Target, large ribosomal subunit protein uL22c: MINTKPPEIYALGQHISMSADKARRIIDRIRGRSYEETLLILELMPYRAAYPIFKLVYSAASNASYTLASNEANLVIIKAEVNEGPAIKKLKPRARGRCYPIKRPTCHITIVLKDISFYDSDSESVELNLLKKAR

Starting design, an 83-residue minibinder: EEEDFDVVVFVLKNGGKPTEINIRYDSDNAPEAVREVLEFIIKTFGLTEDELAEVKFNLSSDSEDPKDLTFEEALEKLEEEEQ

This is the structural model for those sequences.
């Protein structure tokens, strides 16, 4: 049986200059929301940490439009995850002999978009529509 | 500073498998950051060597838009930029 799953766009941003905890606060607010609603939420947030996430989501939607010819009004964030990254840019030998006297946290953010127009009358389309309405 | 990310990767997953991977990276970053993301993607999606061979790669740094690379070609490009 052929798998008919709709296409997904995974957008991964690496080494974002913020702690995973701060990023998660923002990410938890956008999971399950439409792309357009997500941009509004991020633009209105008082946190500096919202800007890198805004850029990532915006870039992901642009990629979806390019690769899938998707209308941004049909994009929904179905997954959003944050993983902890290294505490500083790197341990590259440039700083040989130095310890980590002061570390700034980084994280990696994963955003997954789906275009709900690829859903027919499948149960997945119904679930995505329910998530969009469950605001 | 010009971007908040060392590497940004877009993975198109079609039919339950990645079919296209678009990587944007800062040309000042070593290929190590890109390799870390590729390793993470391979592990996350459980890709075999055969599946990787069928994925279309598009690498771009800053303002360049390379297209239609295989995985091995993408790695070679990253090594060239390291020098």
């Amino acid at each position: 049986m052929i798998n008919t799953k709709p296409p997904e766009i995974y957008a991964l941003g690496q080494h974002i200059s913020m702690s995973a905890d701060k990023a998660r606060r923002i990410i938890d607010r956008i999971r399950g929301r439409s792309y357009e609603e997500t941009l509004l939420i991020l633009e209105l947030m008082p946190y500096r940490a919202a800007y890198p996430i805004f850029k990532l989501v915006y870039s992901a939607a642009s990629n979806a439009s390019y690769t899938l010819a998707s209308n941004e009004a049909n994009l929904v964030i179905i997954k959003a995850e944050v993983n902890e990254g290294p505490a500083i840019k790197k341990l590259k030998p440039r700083a040989r002999g130095r310890c980590y006297p002061i570390k700034r946290p980084t994280c990696h953010i994963t955003i997954v978009l789906k275009d709900i127009s690829f859903y027919d009358s499948d149960s997945e389309s119904v679930e995505l529509n329910l998530l969009k309405k469950a605001r | 500073e010009e971007e908040d990310f060392d590497v940004v990767v877009f993975v198109l997953k079609n039919g339950g498998k990645p079919t296209e991977i678009n990587i944007r990276y800062d040309s000042d970053n070593a290929p190590e950051a890109v390799r870390e993301v590729l390793e993470f993607i391979i592990k996350t999606f459980g890709l075999t060597e055969d599946e990787l061979a069928e994925v279309k790669f598009n690498l771009s740094s800053d303002s360049e838009d390379p297209k239609d690379l295989t995985f091995e070609e993408a790695l070679e490009k990253l090594e060239e930029e390291e020098q």

The site is an exposed target strand and the helix beside it. Binder V7, V9, V11 and K13, in the first strand, make backbone hydrogen bonds with target Q14, L12, Y10 and E8, respectively. Binder F5, F10 and L12 lie between that target strand and the helix carrying P52 to L68, while the binder's first helix covers target Y10, L12 and Q14.

All structures and outcomes here come from computation, not measurement. Each mutant is built on and compared with the reference, the best design so far.

## Mutant 1: G15D

G15D is worth a look, because it improves predicted binding. The binder's loop glycine only grazes target K5, whereas aspartate brushes N3, T4 and K5. A negative charge near that lysine may help, although such light contacts leave the cause uncertain. G15D is carried forward.

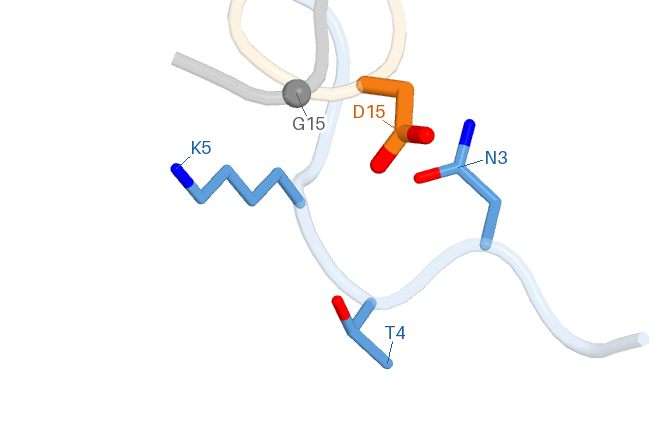
G15D beside target N3, T4 and K5, with the old residue gray, the new one orange and the target blue. Dashes in these pictures mark polar contacts in a single prediction; only those that persist from model to model count as bonds in the text.

## Mutant 2: F10R

As a result of F10R, predicted affinity decreases sharply. Binder F10 projects from the first strand against target A11, L56, S59, A60 and N63; with arginine, the binder cannot be placed reliably. This largely nonpolar patch probably suits a flat ring much better than a flexible, charged chain. F10 stays.

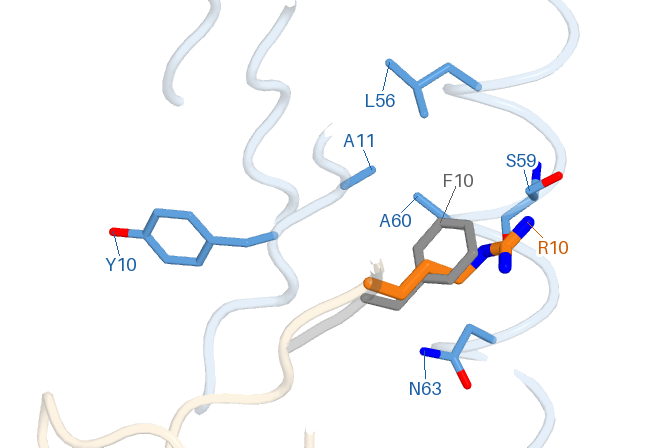
F10R among target A11, L56, S59, A60 and N63.

## Mutant 3: F5D+V11Y+N14G+F45Y

F5D+V11Y+N14G+F45Y yields a binder predicted to grip far less firmly than the reference, with no dependable bound arrangement. In the reference, binder F5 reaches from a loop to target G13, Q14, I16, P52, L56 and I109. Binder V11 and F45 both meet target Y10, and binder N14 has no lasting contact. Putting a charge into the greasy surroundings of F5 is a plausible cost, as is crowding around target Y10, but the effects cannot be separated. All four are dropped.

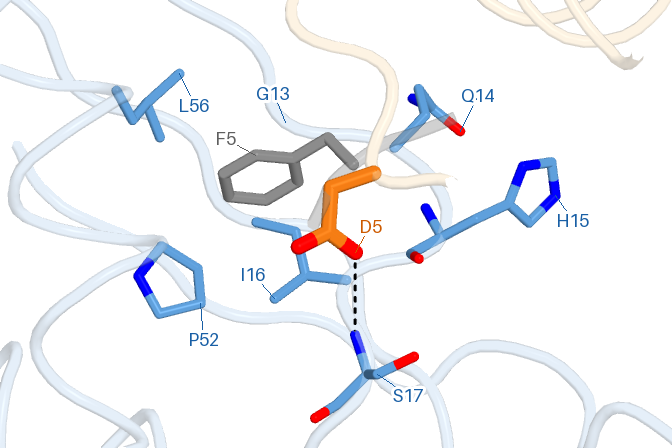
F5D near target G13 to S17, P52 and L56.

## Mutant 4: V11A+E20D

With V11A+E20D in place, modelled engagement is worse than in the reference. Binder A11 keeps the backbone bond to target Y10, while the shorter D20, in the second strand, loses a faint contact with target T67. Binder F5 also comes away from target Q14 and I109. Alanine's weaker preference for strands may loosen the pairing, though either mutation could be responsible. Neither is kept.

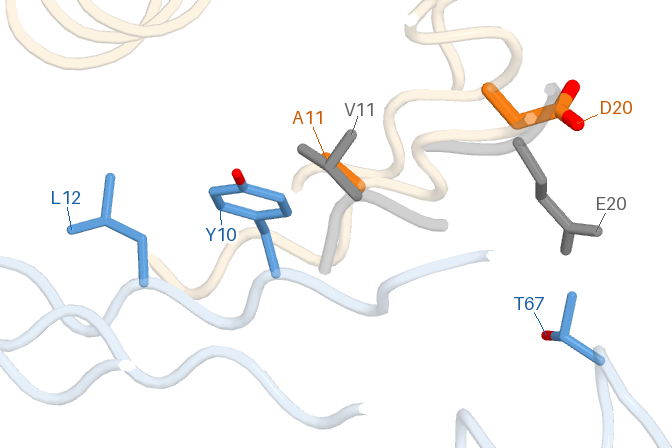
V11A+E20D with target Y10, L12 and T67.

## Mutant 5: L12Q

L12Q is worth a look, because it severely impairs predicted binding. Binder L12, in the first strand, rests against target I9, T67 and L68; glutamine retains only I9 and L68. Packing by binder F5 and V9 also thins, despite new contacts from binder D4 to target P52 and K55. A polar amide likely makes a poor partner for two aliphatic side chains. The reference stands.

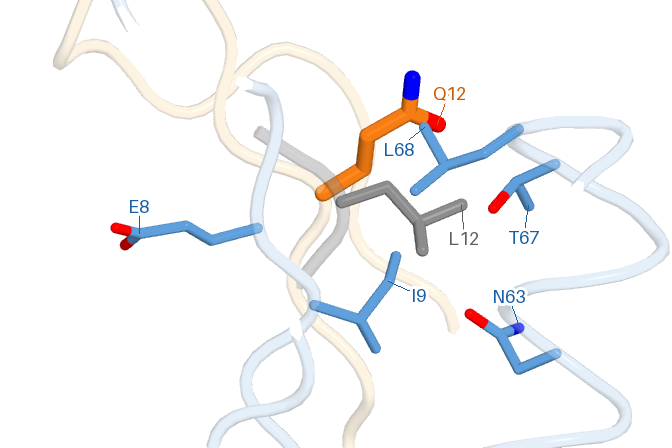
L12Q facing target I9, N63, T67 and L68.

## Mutant 6: F5M

As a result of F5M, computed affinity decreases. Methionine still reaches target I16 and P52 but gives up G13, Q14, L56 and I109, and binder V9 loses its packing against target L12. Hydrophobicity alone seems insufficient: the broad ring probably fills this hollow better than a slender chain. F5 is retained.

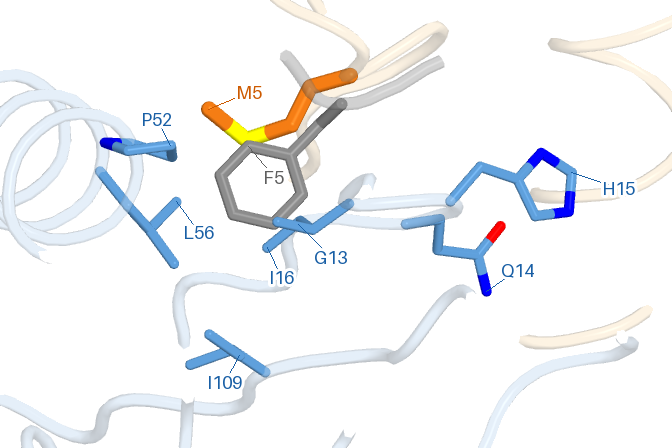
F5M with target G13 to I16, P52, L56 and I109.

## Mutant 7: F5S+A33T

F5S+A33T yields a binder expected to hold the target less firmly than the reference. Serine only skims target Q14, H15 and I16, and binder D6 loses its backbone bond to Q14. Binder position 33, in the first helix, trades a marginal contact with target H15 for a hydrogen bond to K90, and binder E2 gains a salt bridge to target R104. These polar additions apparently fail to replace the aromatic packing. Both mutations are dropped.

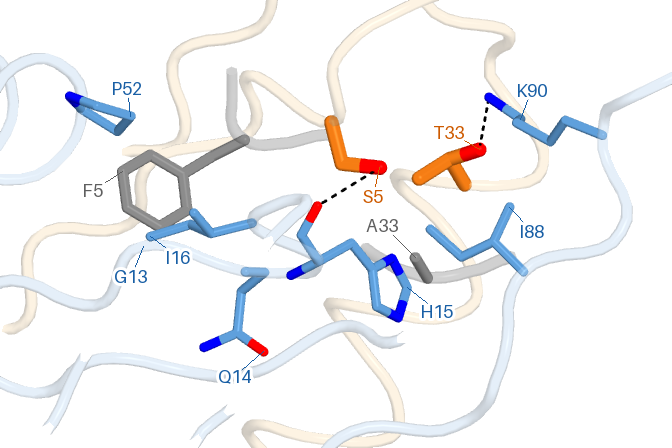
F5S+A33T with target G13 to I16, P52, I88 and K90.

## Mutant 8: E1S+V7I+L12Y+K13I

With E1S+V7I+L12Y+K13I in place, the target is predicted to be engaged better than by the reference. Binder Y12 keeps leucine's contacts with target I9, T67 and L68 and adds a hydrogen bond to T67. Binder I7 and I13 preserve their backbone bonds while adding packing against target Q14 and E8, respectively. Binder F10 gains contact with target I9, and binder V11 with target Y10. Position 1 makes no steady contact either way.

Fuller packing along the strand may explain the gain, but no single mutation can be credited. All four enter the reference.

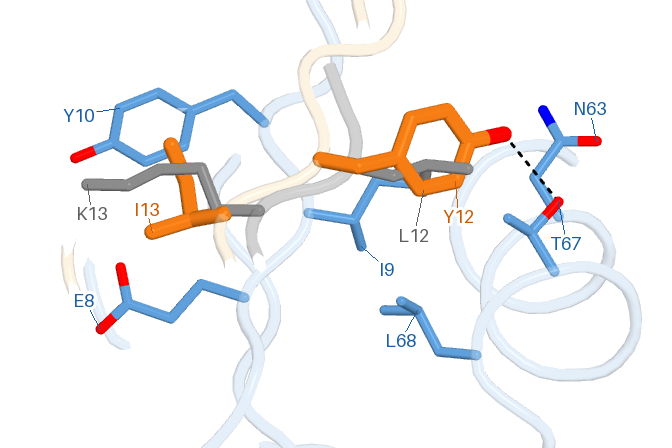
L12Y+K13I beside target E8, I9, Y10, N63, T67 and L68.

## Mutant 9: I7F

I7F deserves a look, because it greatly weakens modelled binding. Like isoleucine, phenylalanine bonds through its backbone to target Q14 and lies against it; the only loss is between binder F5 and target I109. The contacts hardly explain so large a drop, though this strand position may prefer a compact, beta-branched residue. I7 stays.

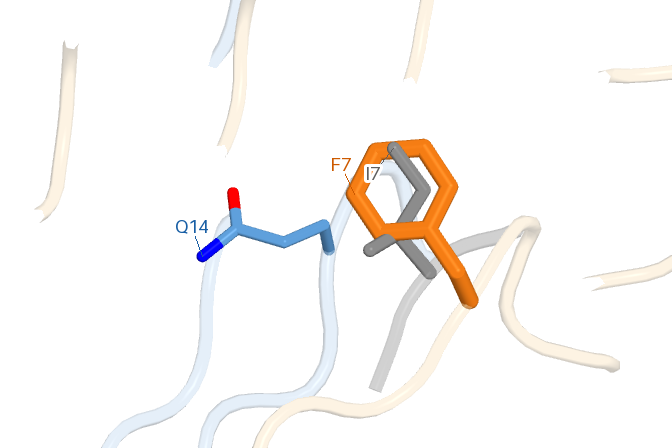
I7F next to target Q14.

## Mutant 10: I7T

After I7T, predicted affinity roughly holds. Threonine keeps the backbone bond to target Q14, although side-chain packing against Q14 disappears both here and at binder V37. Since threonine shares isoleucine's beta branch, strand geometry may matter more than those contacts. With no clear gain, the reference keeps I7.

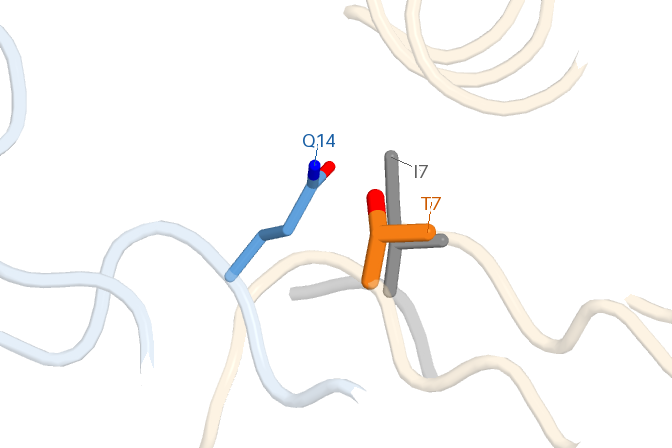
I7T next to target Q14.

## Mutant 11: F45L

F45L yields a binder predicted to grip about as firmly as the reference. From the binder's first helix, either side chain leans on target Y10, suggesting that nonpolar cover is enough and a ring is optional. F45 remains.

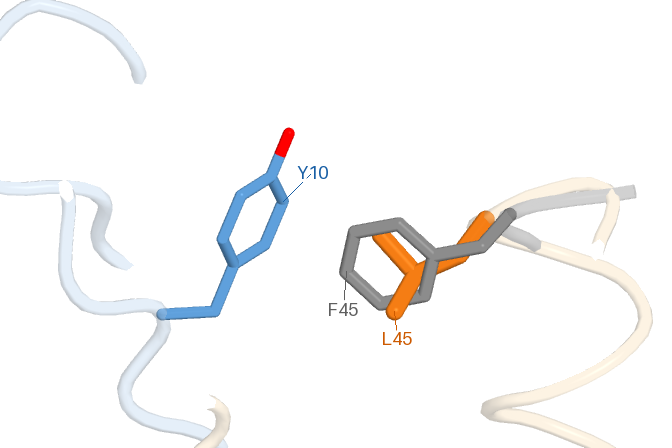
F45L against target Y10.

## Mutant 12: V8N

With V8N in place, modelled engagement is better than in the reference. Valine, in the binder's first strand, only grazes target L12 and L56, whereas asparagine settles against L56. Binder F10 trades target I9 for L56, binder Y12 gains a hydrogen bond to the backbone of target A60, and binder D15 meets target T4. The benefit may come from a subtle reseating of the strand, as the new amide shows no hydrogen bond to the target. V8N is carried forward.

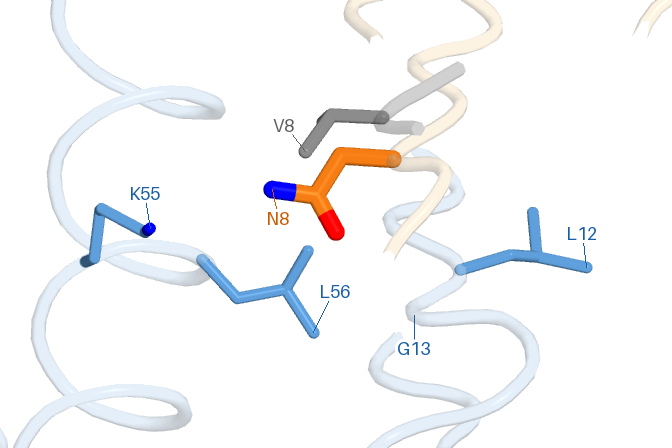
V8N near target L12, G13, K55 and L56.

## Mutant 13: R24E

R24E is worth noting, because it strongly impairs predicted binding. Arginine, in the binder's second strand, has no stable target contact, while glutamate forms a salt bridge with target K55. The binder shifts, however, losing D15's packing against target T4 and E20's hydrogen bond to target T67. The new charge pair may draw the binder out of a better position. R24 stays.

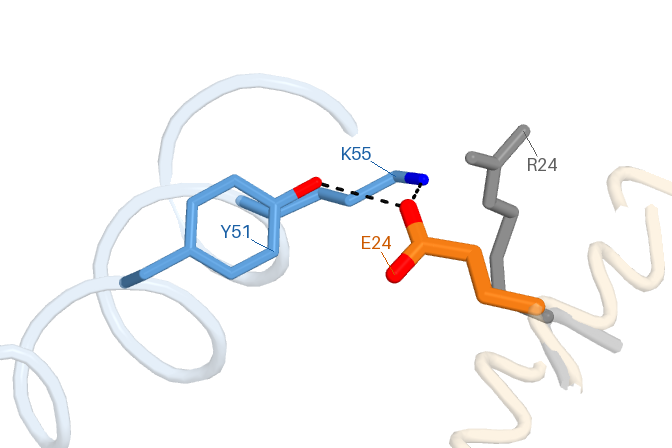
R24E near target Y51 and K55, with the old binder laid onto the new pose.

## Mutant 14: F10I

As a result of F10I, expected affinity falls steeply. Binder F10 spans target A11, L56, S59 and A60, and the isoleucine mutant finds no trustworthy placement. As both arginine and a nonpolar replacement fare badly, the ring's size and flatness probably matter. F10I is dropped.

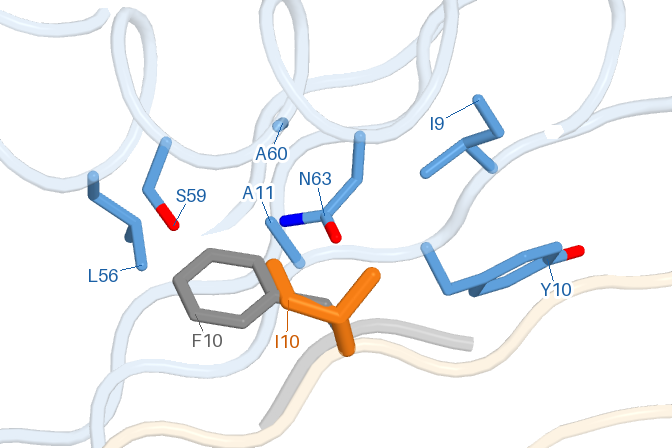
F10I among target A11, L56, S59, A60 and N63.

## Mutant 15: Y12F

Y12F yields a binder computed to grip less firmly than the reference. The ring still meets target I9, N63, T67 and L68, but both the packing against A60 and the hydrogen bond to its backbone disappear. Binder E20 also lets go of target T67. Only a hydroxyl is removed, which suggests that it helps fix the ring against the target helix. Y12 is retained.

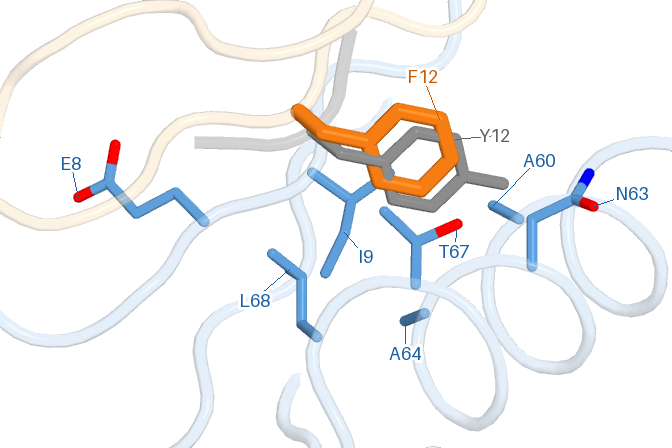
Y12F with target I9, A60, N63, A64, T67 and L68.

## Mutant 16: D6A+D26H

With D6A+D26H in place, predicted engagement is better than in the reference. Binder D6, in the loop before the first strand, only brushes target Q14 and H15; alanine nestles against I16. Binder position 26, in another loop, makes no steady contact before or after, and binder D15 moves from target T4 to N3. A methyl group plausibly suits I16 better than a carboxylate, but removing two negative charges may also matter, and neither mutation is tested alone. Both are kept.

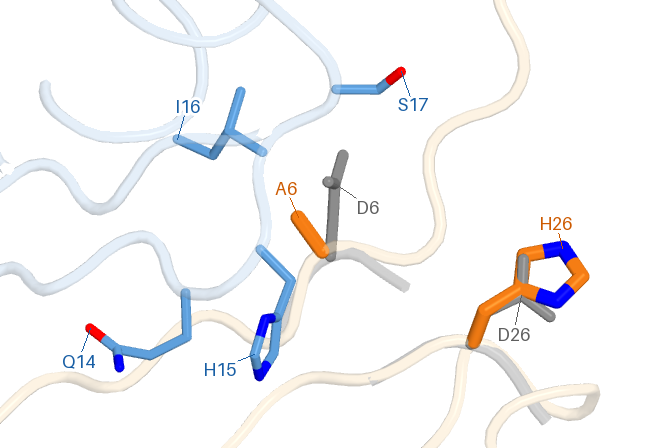
D6A+D26H with target Q14, H15, I16 and S17.

## The resulting design

The best design overall carries E1S+D6A+V7I+V8N+L12Y+K13I+G15D+D26H. Its interface is modelled with confidence, and its predicted binding is far better than that of the starting design.

Final sequence: SEEDFAINVFVYINDGKPTEINIRYHSDNAPEAVREVLEFIIKTFGLTEDELAEVKFNLSSDSEDPKDLTFEEALEKLEEEEQ

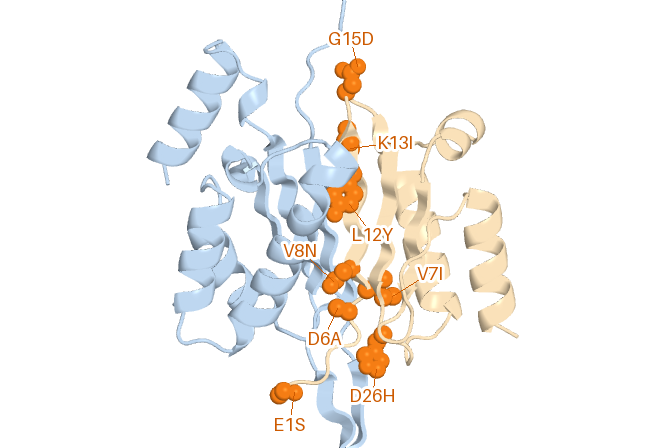
The final complex, with the target pale blue, the binder pale orange and side chains that differ from the start as orange spheres.

## What this target wants

The predictions favor a binder strand whose positions 7, 9, 11 and 13 pair with the target backbone from Q14 to E8, with beta-branched residues a good fit. Two binder rings carry the contact with the target helix: phenylalanine at 10, against L56, S59 and A60, and tyrosine at 12, which covers T67 and L68 and bonds to the A60 backbone.

Around this core, they favor asparagine at binder position 8, aspartate at 15 and either phenylalanine or leucine at 45. Alanine at 6 and isoleucine at 13 have support only in combinations. Phenylalanine is the best residue tried at 5, although it is not among the final model's main contacts.

They disfavor replacing the ring at binder position 10, glutamine or a missing hydroxyl at 12, a bulky ring at 7, and glutamate at 24, where a new salt bridge comes with a displaced binder.